The starting design is a nanobody that meets a DUF3297 family protein from Brevundimonas with its CDR loops and one face of its framework.

Target: MSDTLPDRLSVDPSSPFHDGELLARGIGIRFKGEEKTNVEEYCISEGWVRLALGNRVDRKGKPLTVKLQGPVEAFIKAD

Starting nanobody: EVQLVESGGGVVQPGGSLRLSCVASRISVSIRYMAWYRQTPGNQRDWLATIDSGGNTYYADSVKGRFTVSRDNAKNTVYLQMNSLRPEDTALYYCRDLFGSYWGQGTLVTVSS

Here is the predicted structure of the unmutated complex.
């Protein structure tokens, strides 16, 4: 019943789009046809991914990110 | 390939403490969200704690105040300090880089008298 992936999902537990149960199932992200492994957040309907910028942080200590526009696919990876 | 190896599990009495370790290879724990999960038989894995690349930590309500996630970037290792353990904490414990698909074999924690 709950195997559909959401339109938007974030690894950041402070985000309203965080879902620990879904993240625990192993989720693959493909952006512009290429699998990405450093994704912090995605949104399919708006067509973007948010990527971490290494260990760089903003003035509040939160990881810096960049948002890239393009086609997004999300899928549950089989083990 | 990415490998995450959990260790430090064992048998402990209620109220006891354990520290779990997760040694990573082929990824750097310093630049990623890293998380701990646990699983009991017949259930999906439950999220417990996350540490982000800036060192901020986040906890599920069920473990907040009892568990502490930390990391040692020089050893490429993430830790889960578990205090005030209860029988319901009995589970197989896993670490992950988020959105990654790699699971280790986990480390078993048994809390029983």
């Amino acid at each position: 019943m709950s195997d559909t992936l959401p339109d938007r999902l974030s690894v950041d537990p402070s985000s309203p789009f965080h879902d620990g149960e879904l993240l625990a199932r192993g989720i693959g992200i493909r952006f512009k046809g290429e699998e990405k492994t450093n994704v912090e957040e995605y949104c399919i309907s708006e067509g973007w991914v948010r990527l971490a910028l290494g260990n760089r942080v903003d003035r509040k200590g939160k990881p810096l990110t960049v948002k890239l526009q393009g086609p997004v696919e999300a899928f549950i990876k089989a083990d | 390939e990415v490998q995450l190896v959990e260790s430090g599990g064992g048998v402990v009495q209620p109220g006891g403490s354990l520290r779990l370790s997760c040694v990573a290879s082929r990824i750097s724990v310093s630049i990623r969200y890293m998380a701990w999960y646990r699983q009991t038989p017949g259930n999906q894995r439950d999220w417990l704690a996350t540490i982000d690349s800036g060192g901020n930590t986040y906890y599920a309500d069920s473990v907040k105040g009892r568990f502490t996630v930390s990391r040692d970037n020089a050893k490429n290792t993430v830790y889960l300090q578990m205090n005030s353990l209860r029988p319901e904490d009995t589970a197989l414990y896993y670490c992950r880089d988020l959105f990654g698909s790699y699971w280790g074999q986990g480390t078993l924690v048994t809390v029983s008298s």

Numbering is sequential along each chain, not by an antibody scheme. The binder's Y33, W47, T50 and Y58 gather around the target's loop residue P13. The binder's F99 lies among mostly hydrophobic target residues, including V11, L23 and I27, while its Y37, R45 and W103 rest against helical A24. All structures and binding effects here, however plausible, are computed rather than measured.

## Mutant 1: G54P

Problem: If G54P in the binder's CDR2 were the only change, would predicted binding stay the same?

Solution: No, it would fall sharply. The glycine only grazes the target's V57 and G61, yet with proline the binder cannot be reliably placed. Proline may forbid a backbone shape this loop needs.

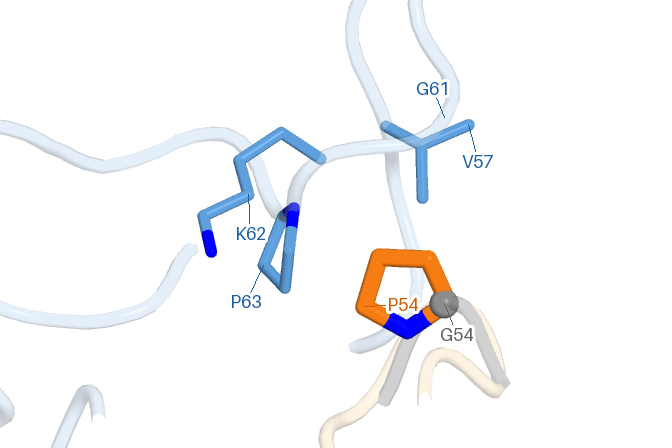
G54P overlaid on the earlier pose near target V57, G61, K62 and P63, with the old side chain gray, the new orange and target residues blue. Dashes in these pictures mark polar contacts in a single prediction; the text goes by what most predictions agree on, which may be fewer bonds.

## Mutant 2: G54K

Problem: Would G54K make the modelled binder better or worse?

Solution: Far worse. Lysine is flexible, but again no dependable pose emerges. Its length and charge may be unwelcome beside the target's V57 and G61.

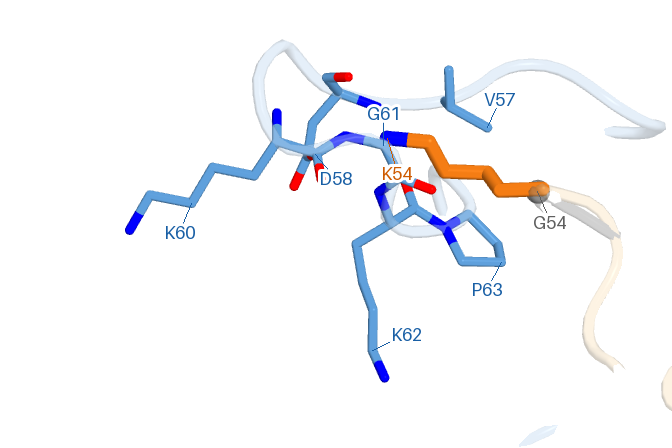
G54K overlaid on the earlier pose near target V57, K60, G61 and K62.

## Mutant 3: G54N

Problem: Would G54N tighten or loosen the predicted grip?

Solution: Loosen it greatly, leaving the pose uncertain. Asparagine often substitutes for glycine in turns, so these results together suggest little room for a side chain. We keep glycine.

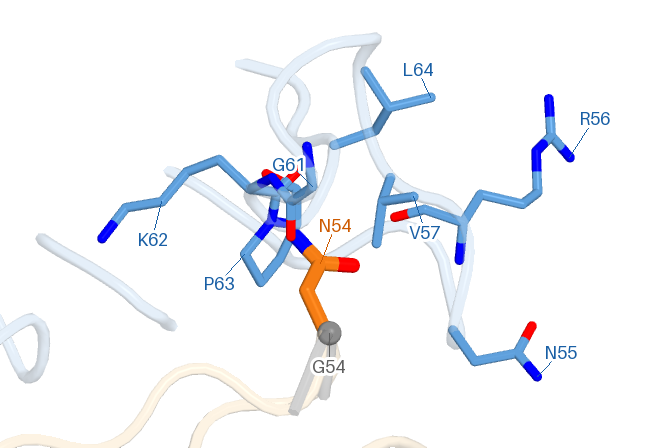
G54N overlaid on the earlier pose near target N55, V57, G61 and P63.

## Mutant 4: Y33I

Problem: Is Y33I, in CDR1, expected to bind more strongly or weakly than the starting design?

Solution: Much more weakly, with no trustworthy pose. Tyrosine spans the target's V11, D12, P13, E40 and P63, a spread that short, branched isoleucine probably cannot cover.

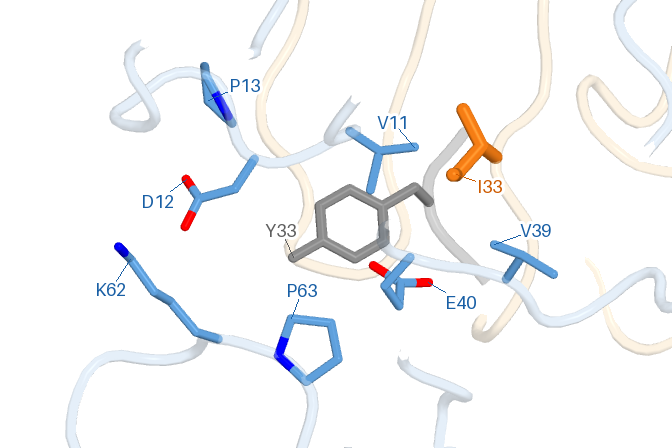
Y33I with target V11, D12, P13, E40 and P63.

## Mutant 5: Y58F

Problem: Would Y58F, in CDR2, hurt the computed grip?

Solution: Yes, badly. Tyrosine lies against the target's P13 and hydrogen-bonds to its K62. Phenylalanine keeps the ring but yields no reliable pose, which suggests the hydroxyl matters.

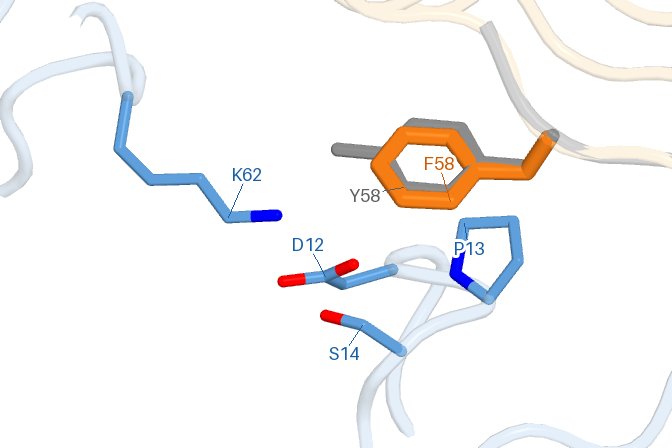
Y58F overlaid on the earlier pose near target P13, S14 and K62.

## Mutant 6: F99Y

Problem: Can you tell whether F99Y, in CDR3, makes a weaker predicted binder?

Solution: Not weaker; stronger, in fact. The ring trades its largely hydrophobic surroundings for the target's N38 and A52, perhaps because the hydroxyl prefers a more polar setting. Meanwhile the binder's Y37 gains contact and a backbone hydrogen bond with target G20, and its Q44 meets target E21. The benefit may come from this wider resettling. F99Y becomes the best design so far.

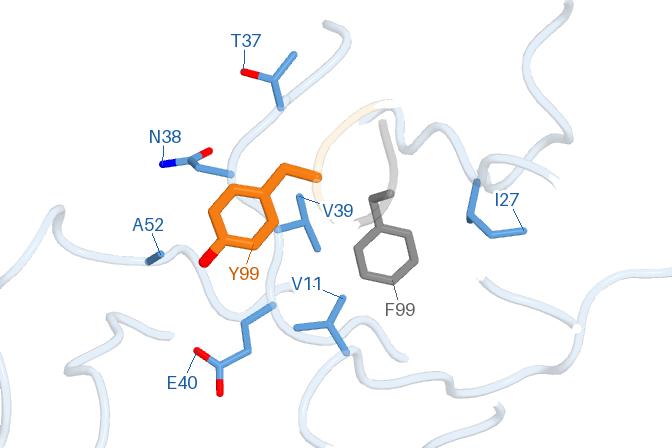
F99Y with target V11, I27, N38, V39 and A52.

## Mutant 7: S101Y

Problem: With S101Y added to CDR3, would predicted binding remain the same?

Solution: Yes, about the same. Serine touches the target's K77, and tyrosine reaches G26 as well, apparently to little benefit. Serine stays.

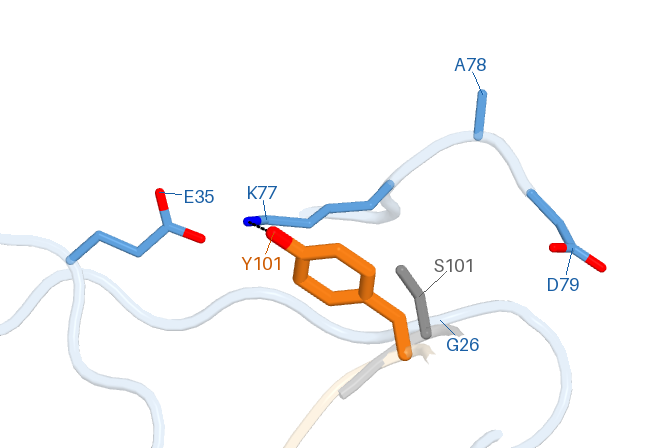
S101Y with target G26 and K77.

## Mutant 8: S53D

Problem: Hypothetically, would S53D in CDR2 make the modelled binding better or worse?

Solution: Far worse, and the pose becomes unreliable. Serine just brushes the target's G54 and P63. Aspartate may bring bulk and charge where neither can be accommodated.

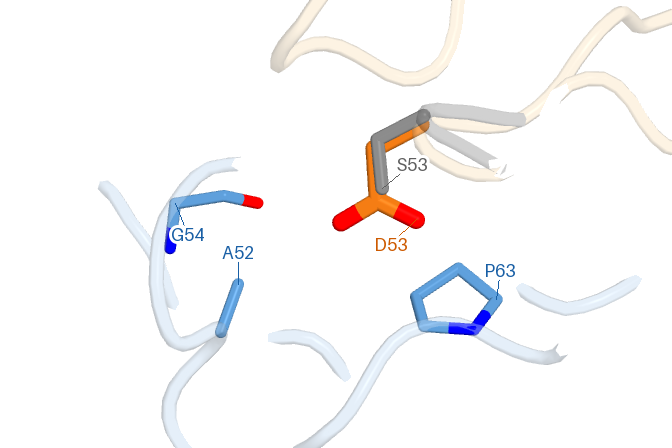
S53D overlaid on the earlier pose near target A52, G54 and P63.

## Mutant 9: R96F

Problem: Would R96F, at the base of CDR3, tighten or loosen the predicted hold?

Solution: Tighten it. Arginine hydrogen-bonds to the backbone of target L23 and touches A24; phenylalanine lies against both, plausibly a better match for their nonpolar side chains. The binder's W103 loses its hydrogen bond to target A24, but its L98 reaches target L23 and its G100 backbone bonds to target K77. R96F joins F99Y in the best design so far.

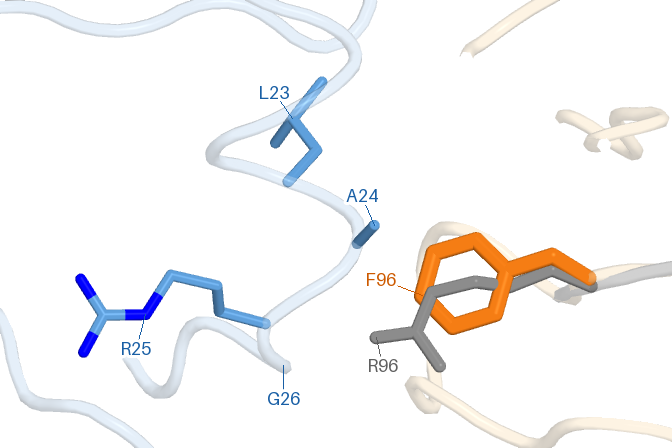
R96F with target L23 and A24.

## Mutant 10: N56Q

Problem: Is N56Q, in CDR2, a stronger or weaker predicted binder than the best design so far?

Solution: Weaker. Asparagine hydrogen-bonds to the backbone of target G61. Glutamine keeps that bond and adds one to the target's K60 backbone, while the binder's S53 and S101 also gain bonds. These contacts do not explain the decline.

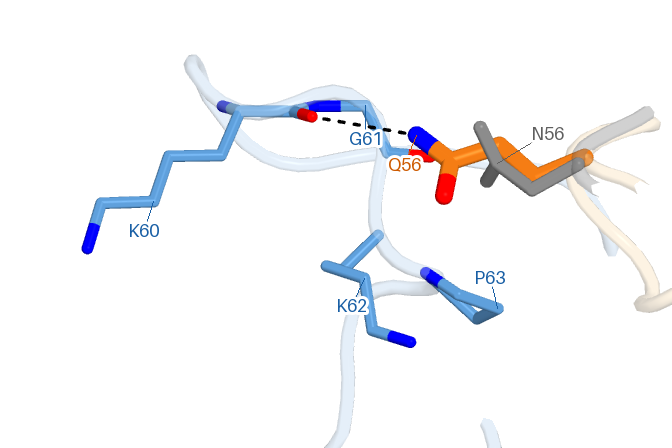
N56Q with target K60, G61 and K62.

## Mutant 11: N56Y

Problem: Would N56Y hurt the modelled grip?

Solution: Yes, it would weaken it. Tyrosine covers the target's K60, G61 and K62, shifting the backbone hydrogen bond from G61 to K60. The binder's D52 gains a salt bridge to target K62, but its L98 leaves target V11. Perhaps a larger residue nudges the binder out of position.

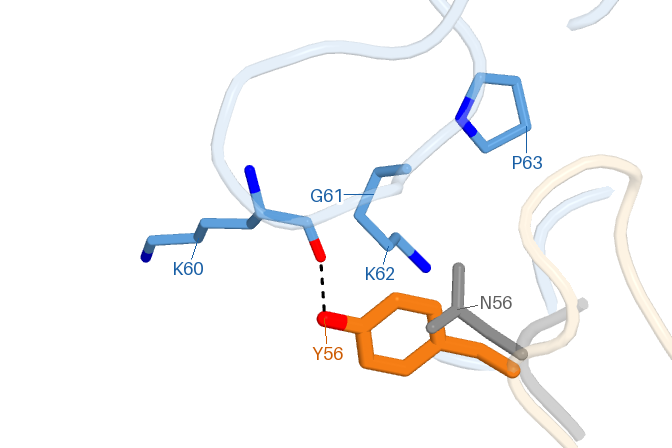
N56Y with target K60, G61, K62 and P63.

## Mutant 12: S30N

Problem: Does S30N, in CDR1, make the predicted binder weaker?

Solution: Not weaker, just about equivalent. Both side chains only skim the target's N55, so little seems to depend on the choice. Serine remains.

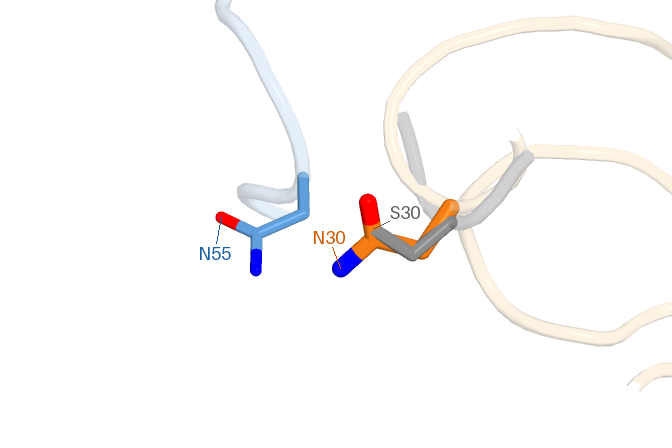
S30N with target N55.

## Mutant 13: N56D

Problem: If N56D were the only difference from the best design so far, would computed binding hold steady?

Solution: No, it would drop steeply. Aspartate loses the bond to the target's G61 backbone and hardly reaches K62, although the binder's Y99 gains a hydrogen bond to target E40. Asparagine's amide can donate to a backbone carbonyl and aspartate's carboxylate cannot, which may explain the loss.

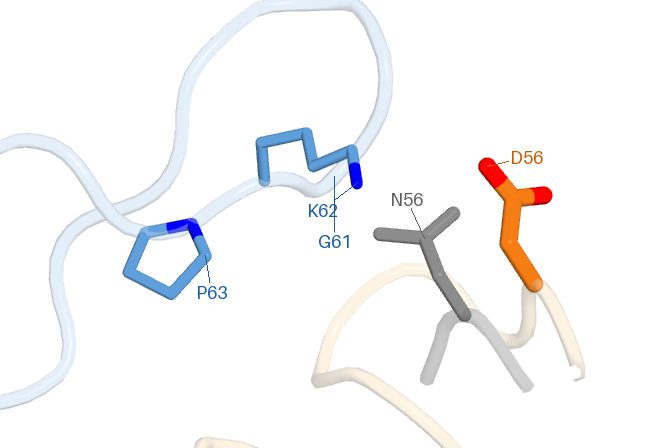
N56D with target G61, K62 and P63.

## Mutant 14: Y58L

Problem: Would Y58L leave predicted binding better or worse?

Solution: Far worse. Leucine retains the target's P13 but loses S14 and the hydrogen bond to K62. The binder's W47 also loses its backbone bond to target E21, and a new salt bridge from binder D52 to target K62 does not compensate. Like phenylalanine, leucine lacks the seemingly important hydroxyl.

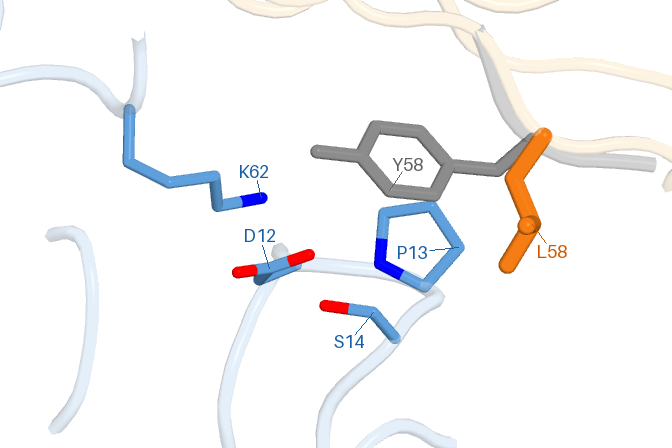
Y58L with target P13, S14 and K62.

## Mutant 15: I31D

Problem: Would I31D, in CDR1, tighten or loosen the expected grip?

Solution: Tighten it. Both residues rest against the target's G54 and N55, so the contacts alone offer no explanation. A polar side chain may simply suit this polar loop better. I31D is carried forward with F99Y and R96F.

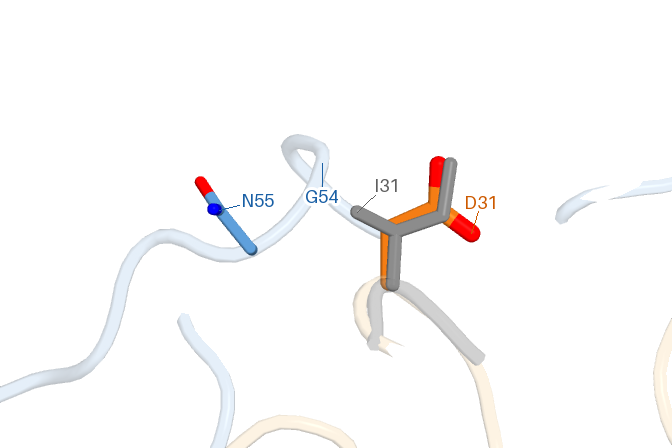
I31D with target G54 and N55.

## Mutant 16: F96D

Problem: Is F96D predicted to bind more strongly or weakly than the best design so far?

Solution: Much more weakly. Aspartate gives up the target's L23 and A24 and finds no lasting partner. The binder's Y99 gains target V11, but its D31, Y33 and Y37 each lose an interaction. Like the original arginine, a charged residue seems less suited to this nonpolar patch than phenylalanine.

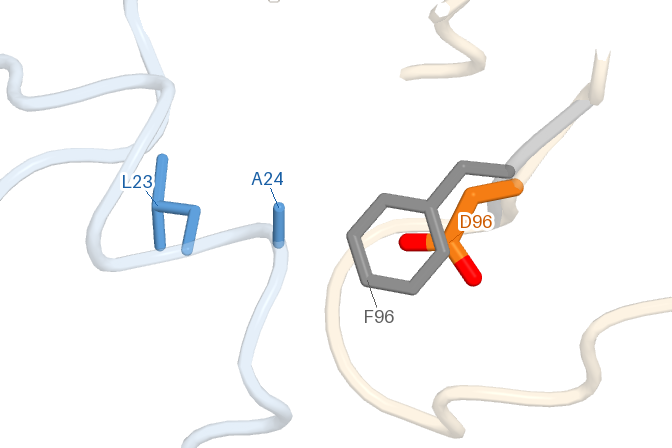
F96D with target L23 and A24.

## Mutant 17: Y33H

Problem: Would Y33H hurt the predicted grip?

Solution: Yes, it would weaken it. Histidine keeps only the target's V11, losing D12, P13, P63 and E40, to which tyrosine now hydrogen-bonds. The binder's Y99 also slips off target V39. Like isoleucine, histidine probably lacks tyrosine's reach.

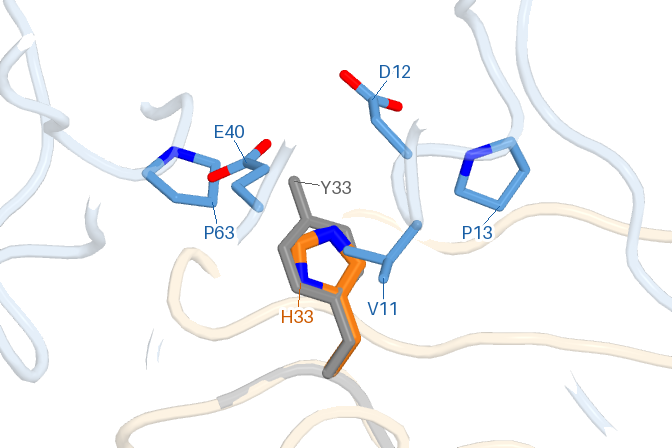
Y33H with target V11, P13, E40 and P63.

## What this target wants

The best design overall combines I31D, R96F and F99Y. Its modelled interface is confident, and its predicted binding is far better than at the start.

Final nanobody: EVQLVESGGGVVQPGGSLRLSCVASRISVSDRYMAWYRQTPGNQRDWLATIDSGGNTYYADSVKGRFTVSRDNAKNTVYLQMNSLRPEDTALYYCFDLYGSYWGQGTLVTVSS

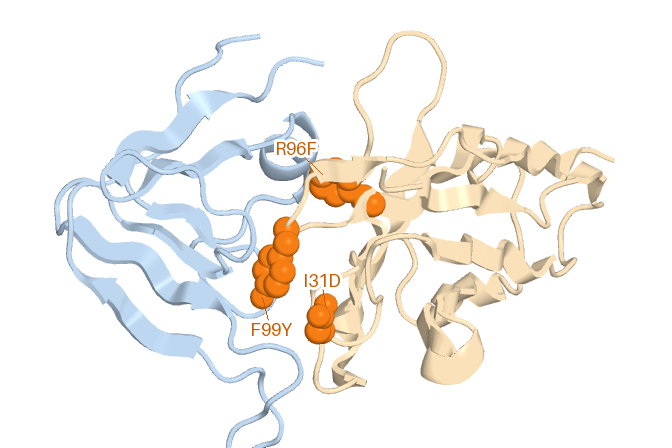
The whole final complex, with the target pale blue, the binder pale orange and side chains that differ from the start as orange spheres.

The predictions favor tyrosines at binder positions 33 and 58, flanking the target's P13 and hydrogen-bonding to its E40 and K62 respectively. They favor phenylalanine at binder 96 against target L23 and A24, tyrosine at 99 beside target N38 and A52, and aspartate over isoleucine at 31. The binder's framework Y37, W47 and W103 also meet the target's helix, though none is tested by replacement.

In the binder's CDR2, the predictions favor keeping S53 and G54 small and N56 a short amide bonded to the target's G61 backbone. Binder positions 30 and 101 tolerate the replacements tried, without gain. The changes to avoid, on this computed evidence, are a side chain at 54, aspartate at 53, 56 or 96, bulkier residues at 56, and the loss of tyrosine at 33 or 58.